Edits to a minibinder against an ArsR family regulator

A methionine sits in the middle of this site, offering its long, flexible, greasy side chain from a helix otherwise rich in small and charged residues. The target is a DNA-binding transcriptional regulator of the ArsR family, from the Terrabacteria group, and the sequence may cover just one domain.

Target: MREQARKIAELMGQLANENRLLILCALLEKPMTVGELAGTVPGISGPALSQHLQKLRAGQLVQAQKEGQFVRYSIKDERLYALMALLKKEYCGETAL

Starting design, an 86-residue helical minibinder: SSSEEILDAAPHFIEGLRLFARHRDAPPDEREALRAAFREFLEKLGAFIDAELSGASPEEIRRAYREFRRAARVFQATVEEIERRN

Modelled complex:
């Protein structure tokens, strides 16, 4: 129980930020490079975006893969993907998955 | 215990996310109030979680939890006001 509660706390801590929520919503559409995320998630500076991605990666919520000269981010935890898909449904109206 | 507070916070957090998403398109003046209350809600949640994960004293953790719950109530009240007007 205490270990599971700690894992829940770490997840909520990652999600308790508007910018990280927006980044995760974007990655639910498709895996994206940093350039694509910067164009999709308005109002986030390049350095702030990098810091949020580092936090999300350290928390095992997203993963990074090299594709030539670019790095592509994607959702790593499939259970988070299902939770965020539910929230995206509410966020985007009734567009079902 | 702190585990019980974490488990109690989760449903409040999820409900907060749902309420914000449902009303993100409120009129401009109401939208500003909604976003400010939501930001405060997230900030207080983050502070509570940081206190838990850093191993703060039980008194510090309880204080941070109470502040989170207060921010959650302010956010809920903001949503209810928007719903009453629309």
């Amino acid at each position: 129980m205490r270990e599971q509660a700690r894992k829940i706390a770490e997840l909520m801590g990652q999600l308790a930020n508007e910018n990280r929520l927006l980044i995760l919503c974007a990655l639910l559409e498709k895996p994206m490079t940093v350039g694509e995320l910067a164009g999709t998630v308005p109002g986030i500076s390049g350095p702030a975006l990098s810091q949020h991605l580092q936090k999300l990666r350290a928390g095992q919520l997203v993963q990074a893969q090299k594709e030539g000269q670019f790095v592509r981010y994607s959702i790593k935890d499939e259970r988070l993907y299902a939770l965020m898909a539910l929230l995206k449904k509410e966020y985007c109206g009734e567009t079902a998955l | 215990s702190s585990s019980e507070e974490i488990l109690d916070a989760a449903p409040h957090f999820i409900e907060g996310l749902r309420l914000f998403a449902r009303h993100r398109d409120a009129p401009p003046d109401e939208r500003e109030a909604l976003r400010a209350a939501f930001r405060e809600f997230l900030e207080k949640l983050g502070a509570f979680i940081d206190a838990e994960l850093s191993g703060a004293s039980p008194e510090e953790i309880r204080r941070a939890y109470r502040e989170f719950r207060r921010a959650a109530r302010v956010f809920q009240a903001t949503v209810e006001e928007i719903e009453r007007r629309n």

Every structure and binding effect described here was computed, and none was measured. Each candidate was made from the best design so far, called the template, and compared with it. All edits were to the binder.

The first candidate carried F38Q in helix 2, where Phe38 lay against target Glu18. Honestly, the mutant looked like a large step backward in predicted binding. No reliable pose emerged, so perhaps a polar amide could not replace the ring's broad nonpolar surface.

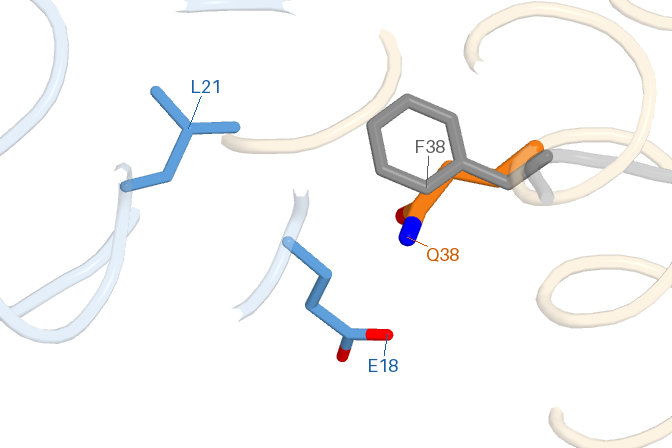
F38Q beside target Glu18 and Leu21, with the old side chain gray, the new one orange and target residues blue. The close-ups each come from a single predicted structure, whose polar contacts are dashed; only those that persist from model to model count as bonds in the text.

R24Y changed a loop arginine that brushed target Glu90, Tyr91, Cys92 and Gly93. It appeared to improve predicted binding and became the template. Tyr24 only grazed target Glu90 in this model, so the contacts did not explain the gain.

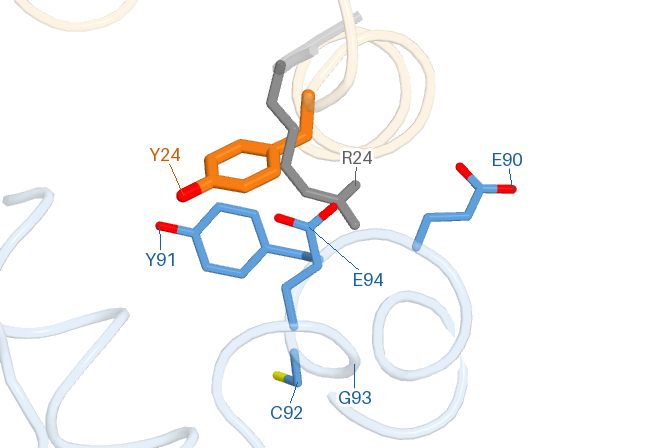
R24Y with target Glu90, Tyr91 and Glu94.

L42I altered a helix 2 leucine resting on target Ala16, Asn17 and Glu18. Against the template, its computed binding was judged far worse. Ile42 kept Ala16 and Asn17 but lost Glu18, and binder Leu45 came off target Met12. Isoleucine branches closer to the backbone, which probably spoiled a fit that depended on leucine's reach.

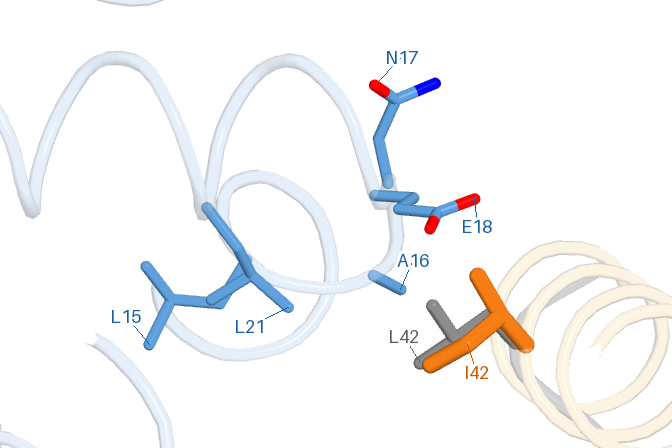
L42I with target Ala16, Asn17 and Glu18.

Next came I14S in helix 1, where Ile14 lightly touched target Leu83. The prediction: a much worse binder. Ser14 made no lasting contact with the target, and the pose shifted. The isoleucine's bulk may have helped position the helix despite its small direct role.

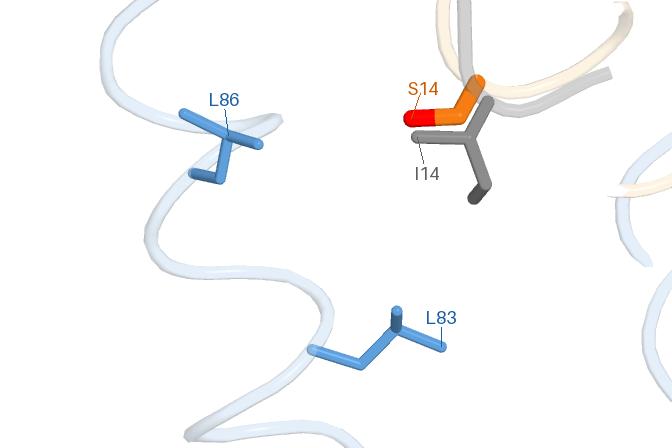
I14S near target Leu83 and Leu86.

One candidate paired I6M with F38L. Ile6 in helix 1 sat on target Ala5 and Ala9, while Phe38 now leaned on target Leu21. Adding these edits was expected to make binding much weaker. The complex could not be placed with confidence. Neither edit could be blamed alone, though the result fitted a need for the ring at position 38.

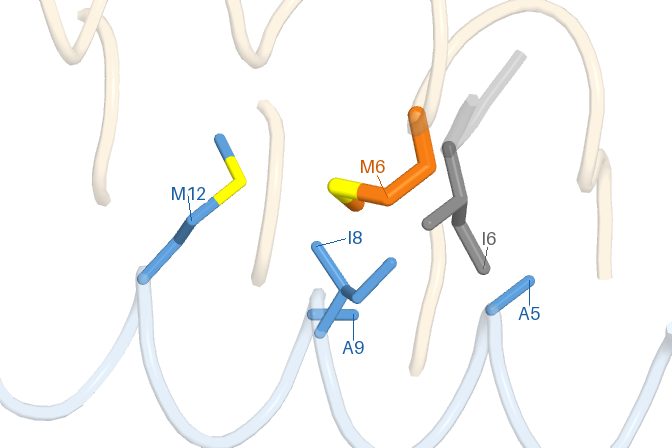
I6M with target Ala5, Ile8, Ala9 and Met12.

R39Q replaced a helix 2 arginine that had formed a salt bridge with target Glu18 at the start but only skimmed it in the template. The binder bearing it was predicted to engage the target far less tightly. Gln39 did hydrogen-bond to Glu18, which suggested that a neutral partner was a poor substitute for positive charge near this carboxylate.

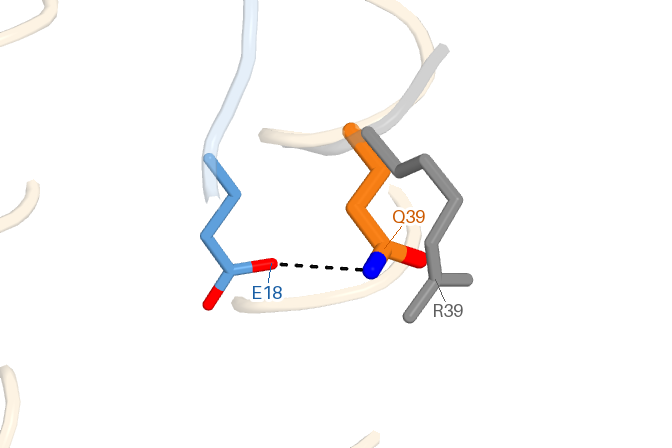
R39Q with target Glu18.

S3E, R22K and I49T came together. In helix 1, Ser3 grazed target Arg2 and Ala5, and Arg22 grazed target Glu90; in helix 2, Ile49 covered target Ala9, Met12 and Gly13. This mutant looked like an improvement in modelled binding, and all three edits were carried forward.

Glu3 rested on target Met1, Lys22 had no steady partner, and Thr49 kept the isoleucine's contacts. Binder Tyr24 also gained target Tyr91, and binder Leu53 gained target Ala9. A smaller branched residue may have let helix 2 settle closer, or the acid may have suited the nearby target arginine, but no edit was tested alone.

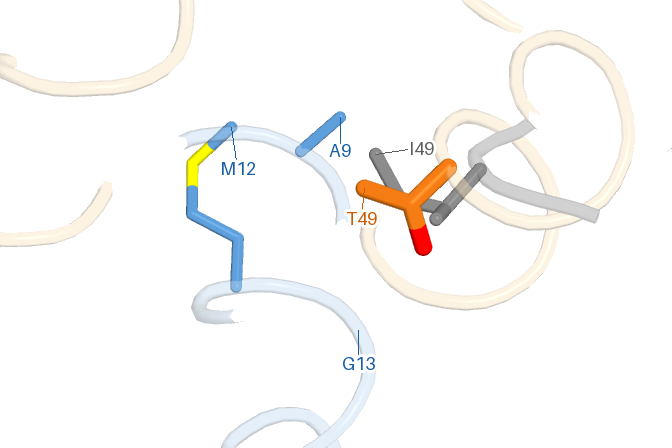
I49T with target Ala9, Met12 and Gly13.

L42A shortened the leucine lying across target Ala16, Asn17 and Glu18. It appeared to impair predicted binding severely. Ala42 reached only Ala16, and new contacts from binder Glu3 to target Ala5 and binder Phe38 to target Glu18 did not compensate. As with isoleucine, the likely cause was incomplete coverage of this patch.

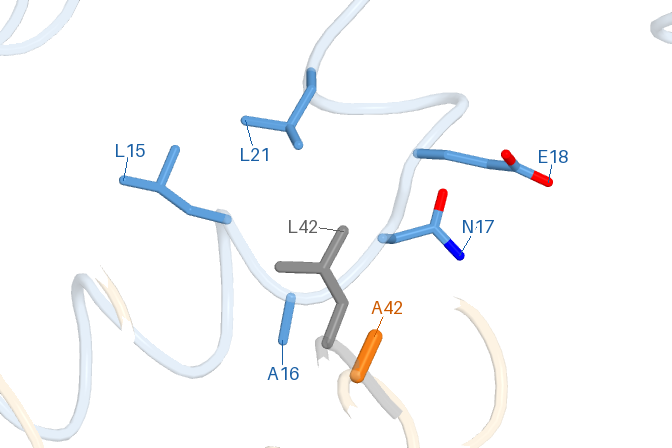
L42A with target Ala16, Asn17 and Glu18.

Another candidate combined A10V, Y24A and T49A. Ala10 in helix 1 brushed target Ile8 and Met12, Tyr24 lay on target Glu90, Tyr91 and Glu94, and Thr49 covered target Ala9, Met12 and Gly13. Its computed binding was judged far worse than the template's.

Val10 pressed on target Ile8, but Ala24 merely grazed Glu90 and Ala49 retained only Met12. Binder Glu3 gained target Ala5, and binder Ile6 and Phe48 gained Met12, while Phe38 lost target Leu21 and Leu42 lost target Glu18. Trimming two interface side chains plausibly cost too much surface, though the valine could also have contributed.

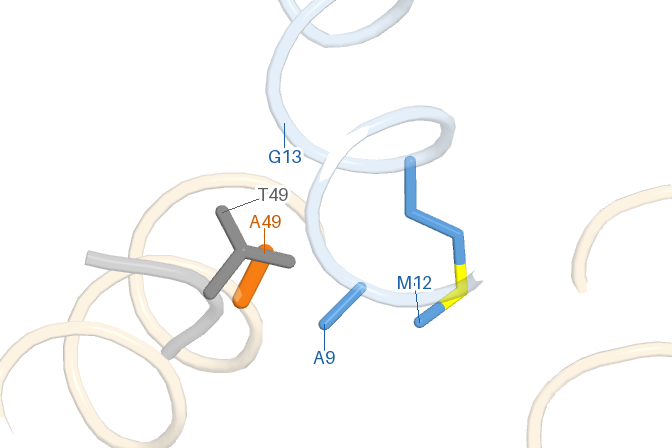
T49A with target Ala9, Met12 and Gly13.

I6V and P11G both fell in helix 1. Ile6 sat on target Ala5, Ile8 and Ala9, whereas Pro11 had no regular contact with the target. The prediction: a better binder, which became the template. Val6 kept the same partners, Gly11 stayed clear of the target, and binder Ala10 settled onto target Met12. Removing a mid-helix proline or trimming position 6 may have let the helix lie closer; the two could not be separated.

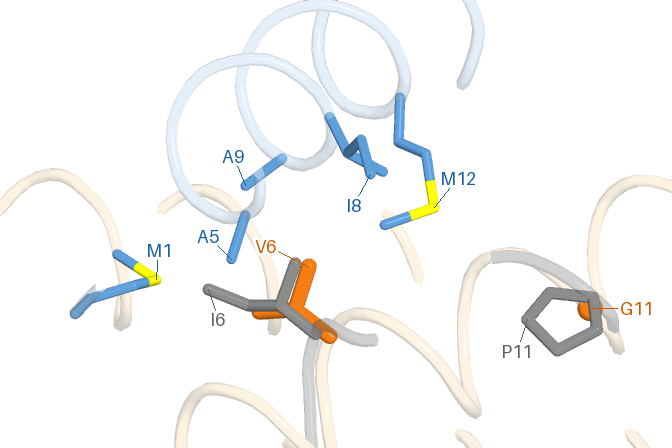
I6V and P11G with target Ala5, Ile8, Ala9 and Met12.

L17I changed a helix 1 leucine that rested on target Leu87. The edit was expected to make binding weaker. Ile17 still met Leu87, so the contacts offered no explanation, although isoleucine's different shape and lower helix preference might have mattered.

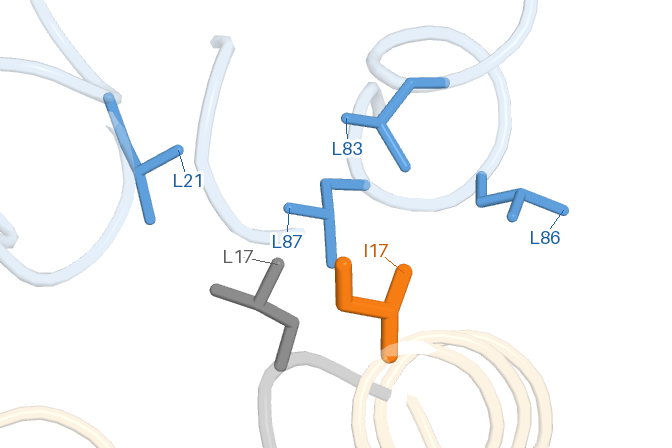
L17I with target Leu21, Leu83, Leu86 and Leu87.

R18W replaced a helix 1 arginine with no stable partner on the target. The binder bearing it was predicted to engage less tightly than the template. Trp18 only skimmed target Leu86, so the large ring probably buried too little to repay the loss of a soluble, helix-friendly residue.

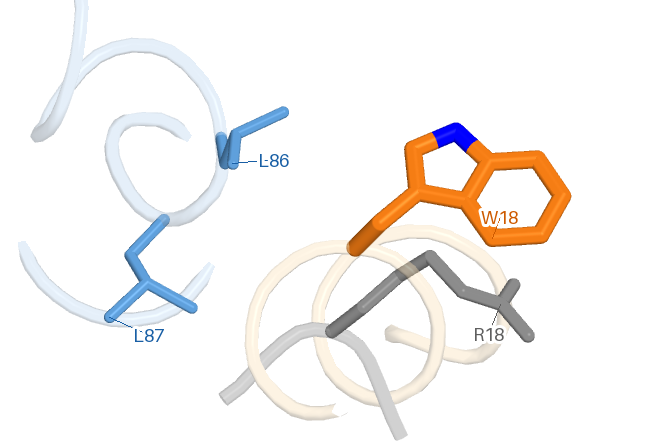
R18W near target Leu86 and Leu87.

L7A, A9L and L17E were made together in helix 1. Leu7 grazed target Ile8, Ala9 sat against target Met12, and Leu17 against target Leu87. Honestly, this looked like a major step backward in predicted binding, and no trustworthy pose was found. Crowding the methionine and putting a charge against a leucine were both plausible causes, but neither was isolated.

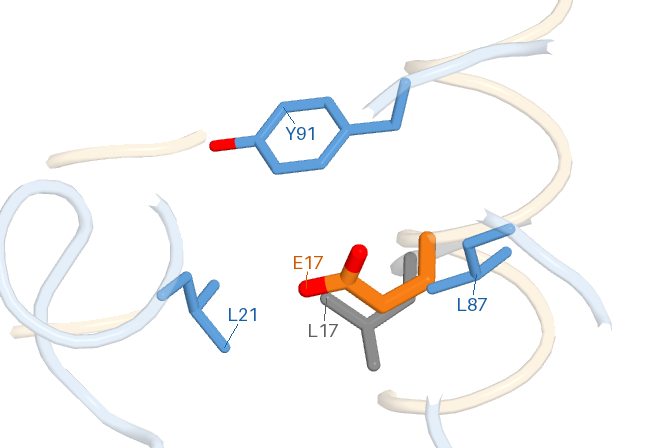
L17E overlaid on the template's pose, with target Leu21, Leu87 and Tyr91.

A9P changed just the alanine facing target Met12. It appeared to impair modelled binding badly, leaving the pose uncertain. Proline lacks the backbone hydrogen a helix needs and may have distorted this one where it meets the target.

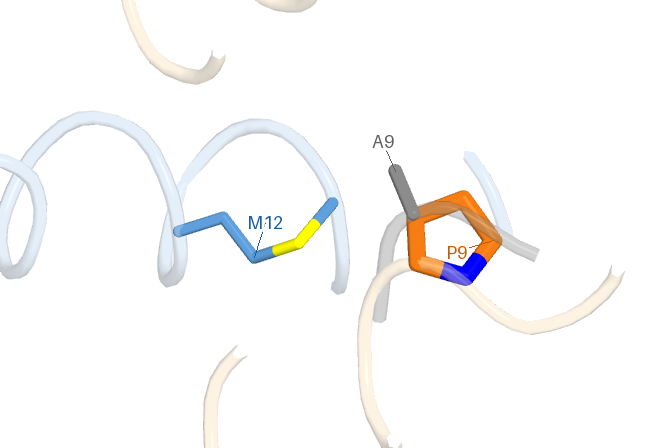
A9P overlaid on the template's pose, with target Met12.

A10D, F48L and R66K spanned the binder's three helices in that order. Ala10 touched target Met12, while Phe48 and Arg66 had no steady target contact. Computed binding was judged far worse, with no dependable pose. An aspartate against a nonpolar patch was the obvious suspect, though the other edits could have disturbed the binder's fold.

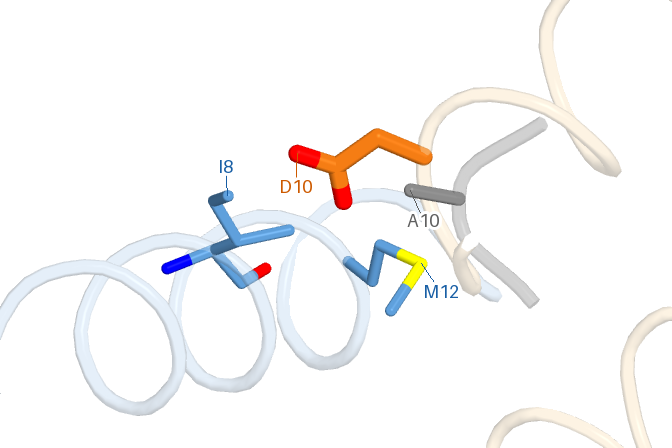
A10D overlaid on the template's pose, with target Ile8 and Met12.

L53F enlarged a helix 2 leucine lying on target Arg6, Ala9 and Glu10. The prediction: a far worse binder. Phe53 held only Glu10, suggesting that a rigid ring could not enter the shallow space the leucine filled.

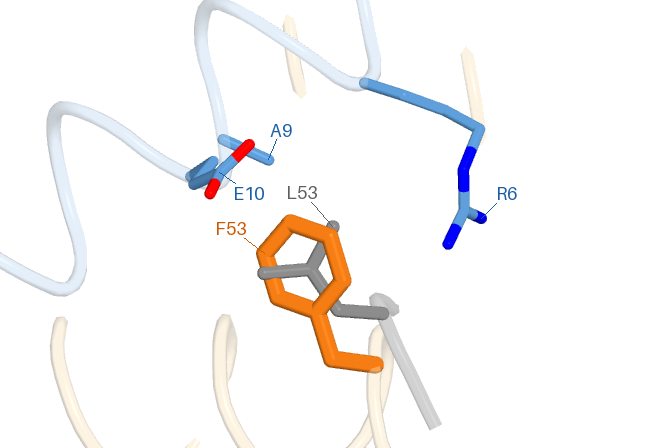
L53F with target Arg6, Ala9 and Glu10.

A21G removed the methyl group of a helix 1 alanine that touched target Leu87. The edit was expected to make binding tighter, and it was kept. Gly21 lightly met target Leu86, Leu87 and Lys88, and binder Arg18 came to rest on target Leu86. Losing the methyl may have allowed the helices a closer approach.

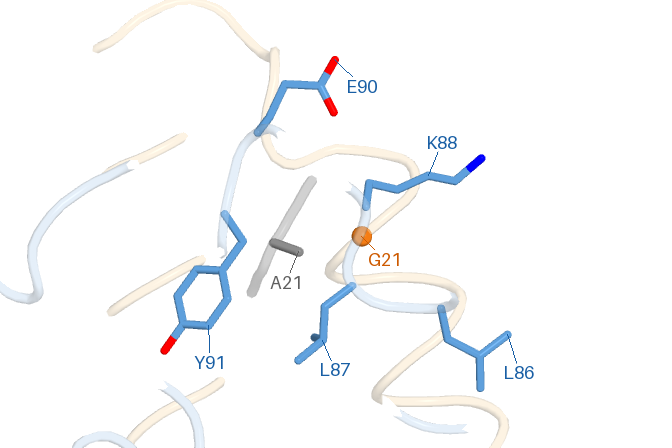
A21G with target Leu86, Leu87 and Lys88.

That candidate was the best overall, carrying S3E, I6V, P11G, A21G, R22K, R24Y and I49T. Its predicted binding was far better than the starting design's, and its interface was modelled with confidence.

Final design: SSEEEVLDAAGHFIEGLRLFGKHYDAPPDEREALRAAFREFLEKLGAFTDAELSGASPEEIRRAYREFRRAARVFQATVEEIERRN

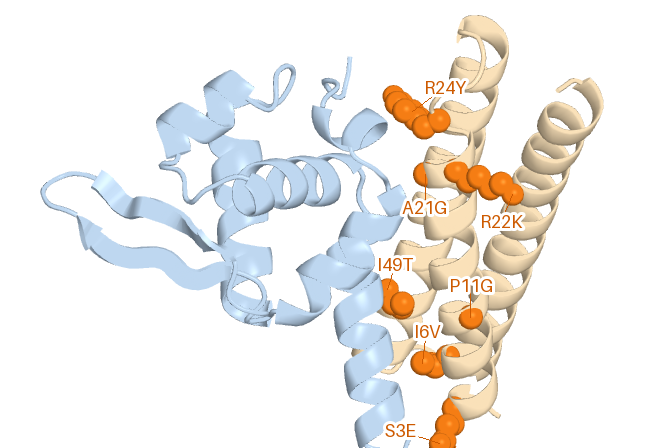
The whole final complex, with the target pale blue, the binder pale orange and side chains that differ from the start as orange spheres.

The predictions favored a close, mostly nonpolar fit around target Met12, built from binder Ala9, Ala10, Phe13, Leu45 and Thr49, with Val6 and Leu53 covering the same target helix. Near target Glu18 they favored leucine at binder position 42, phenylalanine at 38 against target Leu21, and positive charge at 39. In the final model, binder Arg35 and Arg39 both formed salt bridges with Glu18, and binder Glu3 formed one with target Arg2.

Along target Leu86, Leu87 and Tyr91, the predictions favored binder Leu17 and Arg18 and glycine at 21, with Phe20 adding untested packing. They preferred isoleucine to serine at 14, and tyrosine at 24, whose final contacts included a hydrogen bond to target Glu94. They disfavored proline at 9, added aromatic bulk at 18 or 53, and even leucine-to-isoleucine swaps at 17 or 42. Acids at 10 or 17 appeared only in combinations, but those results also argued for keeping charge off the nonpolar patches.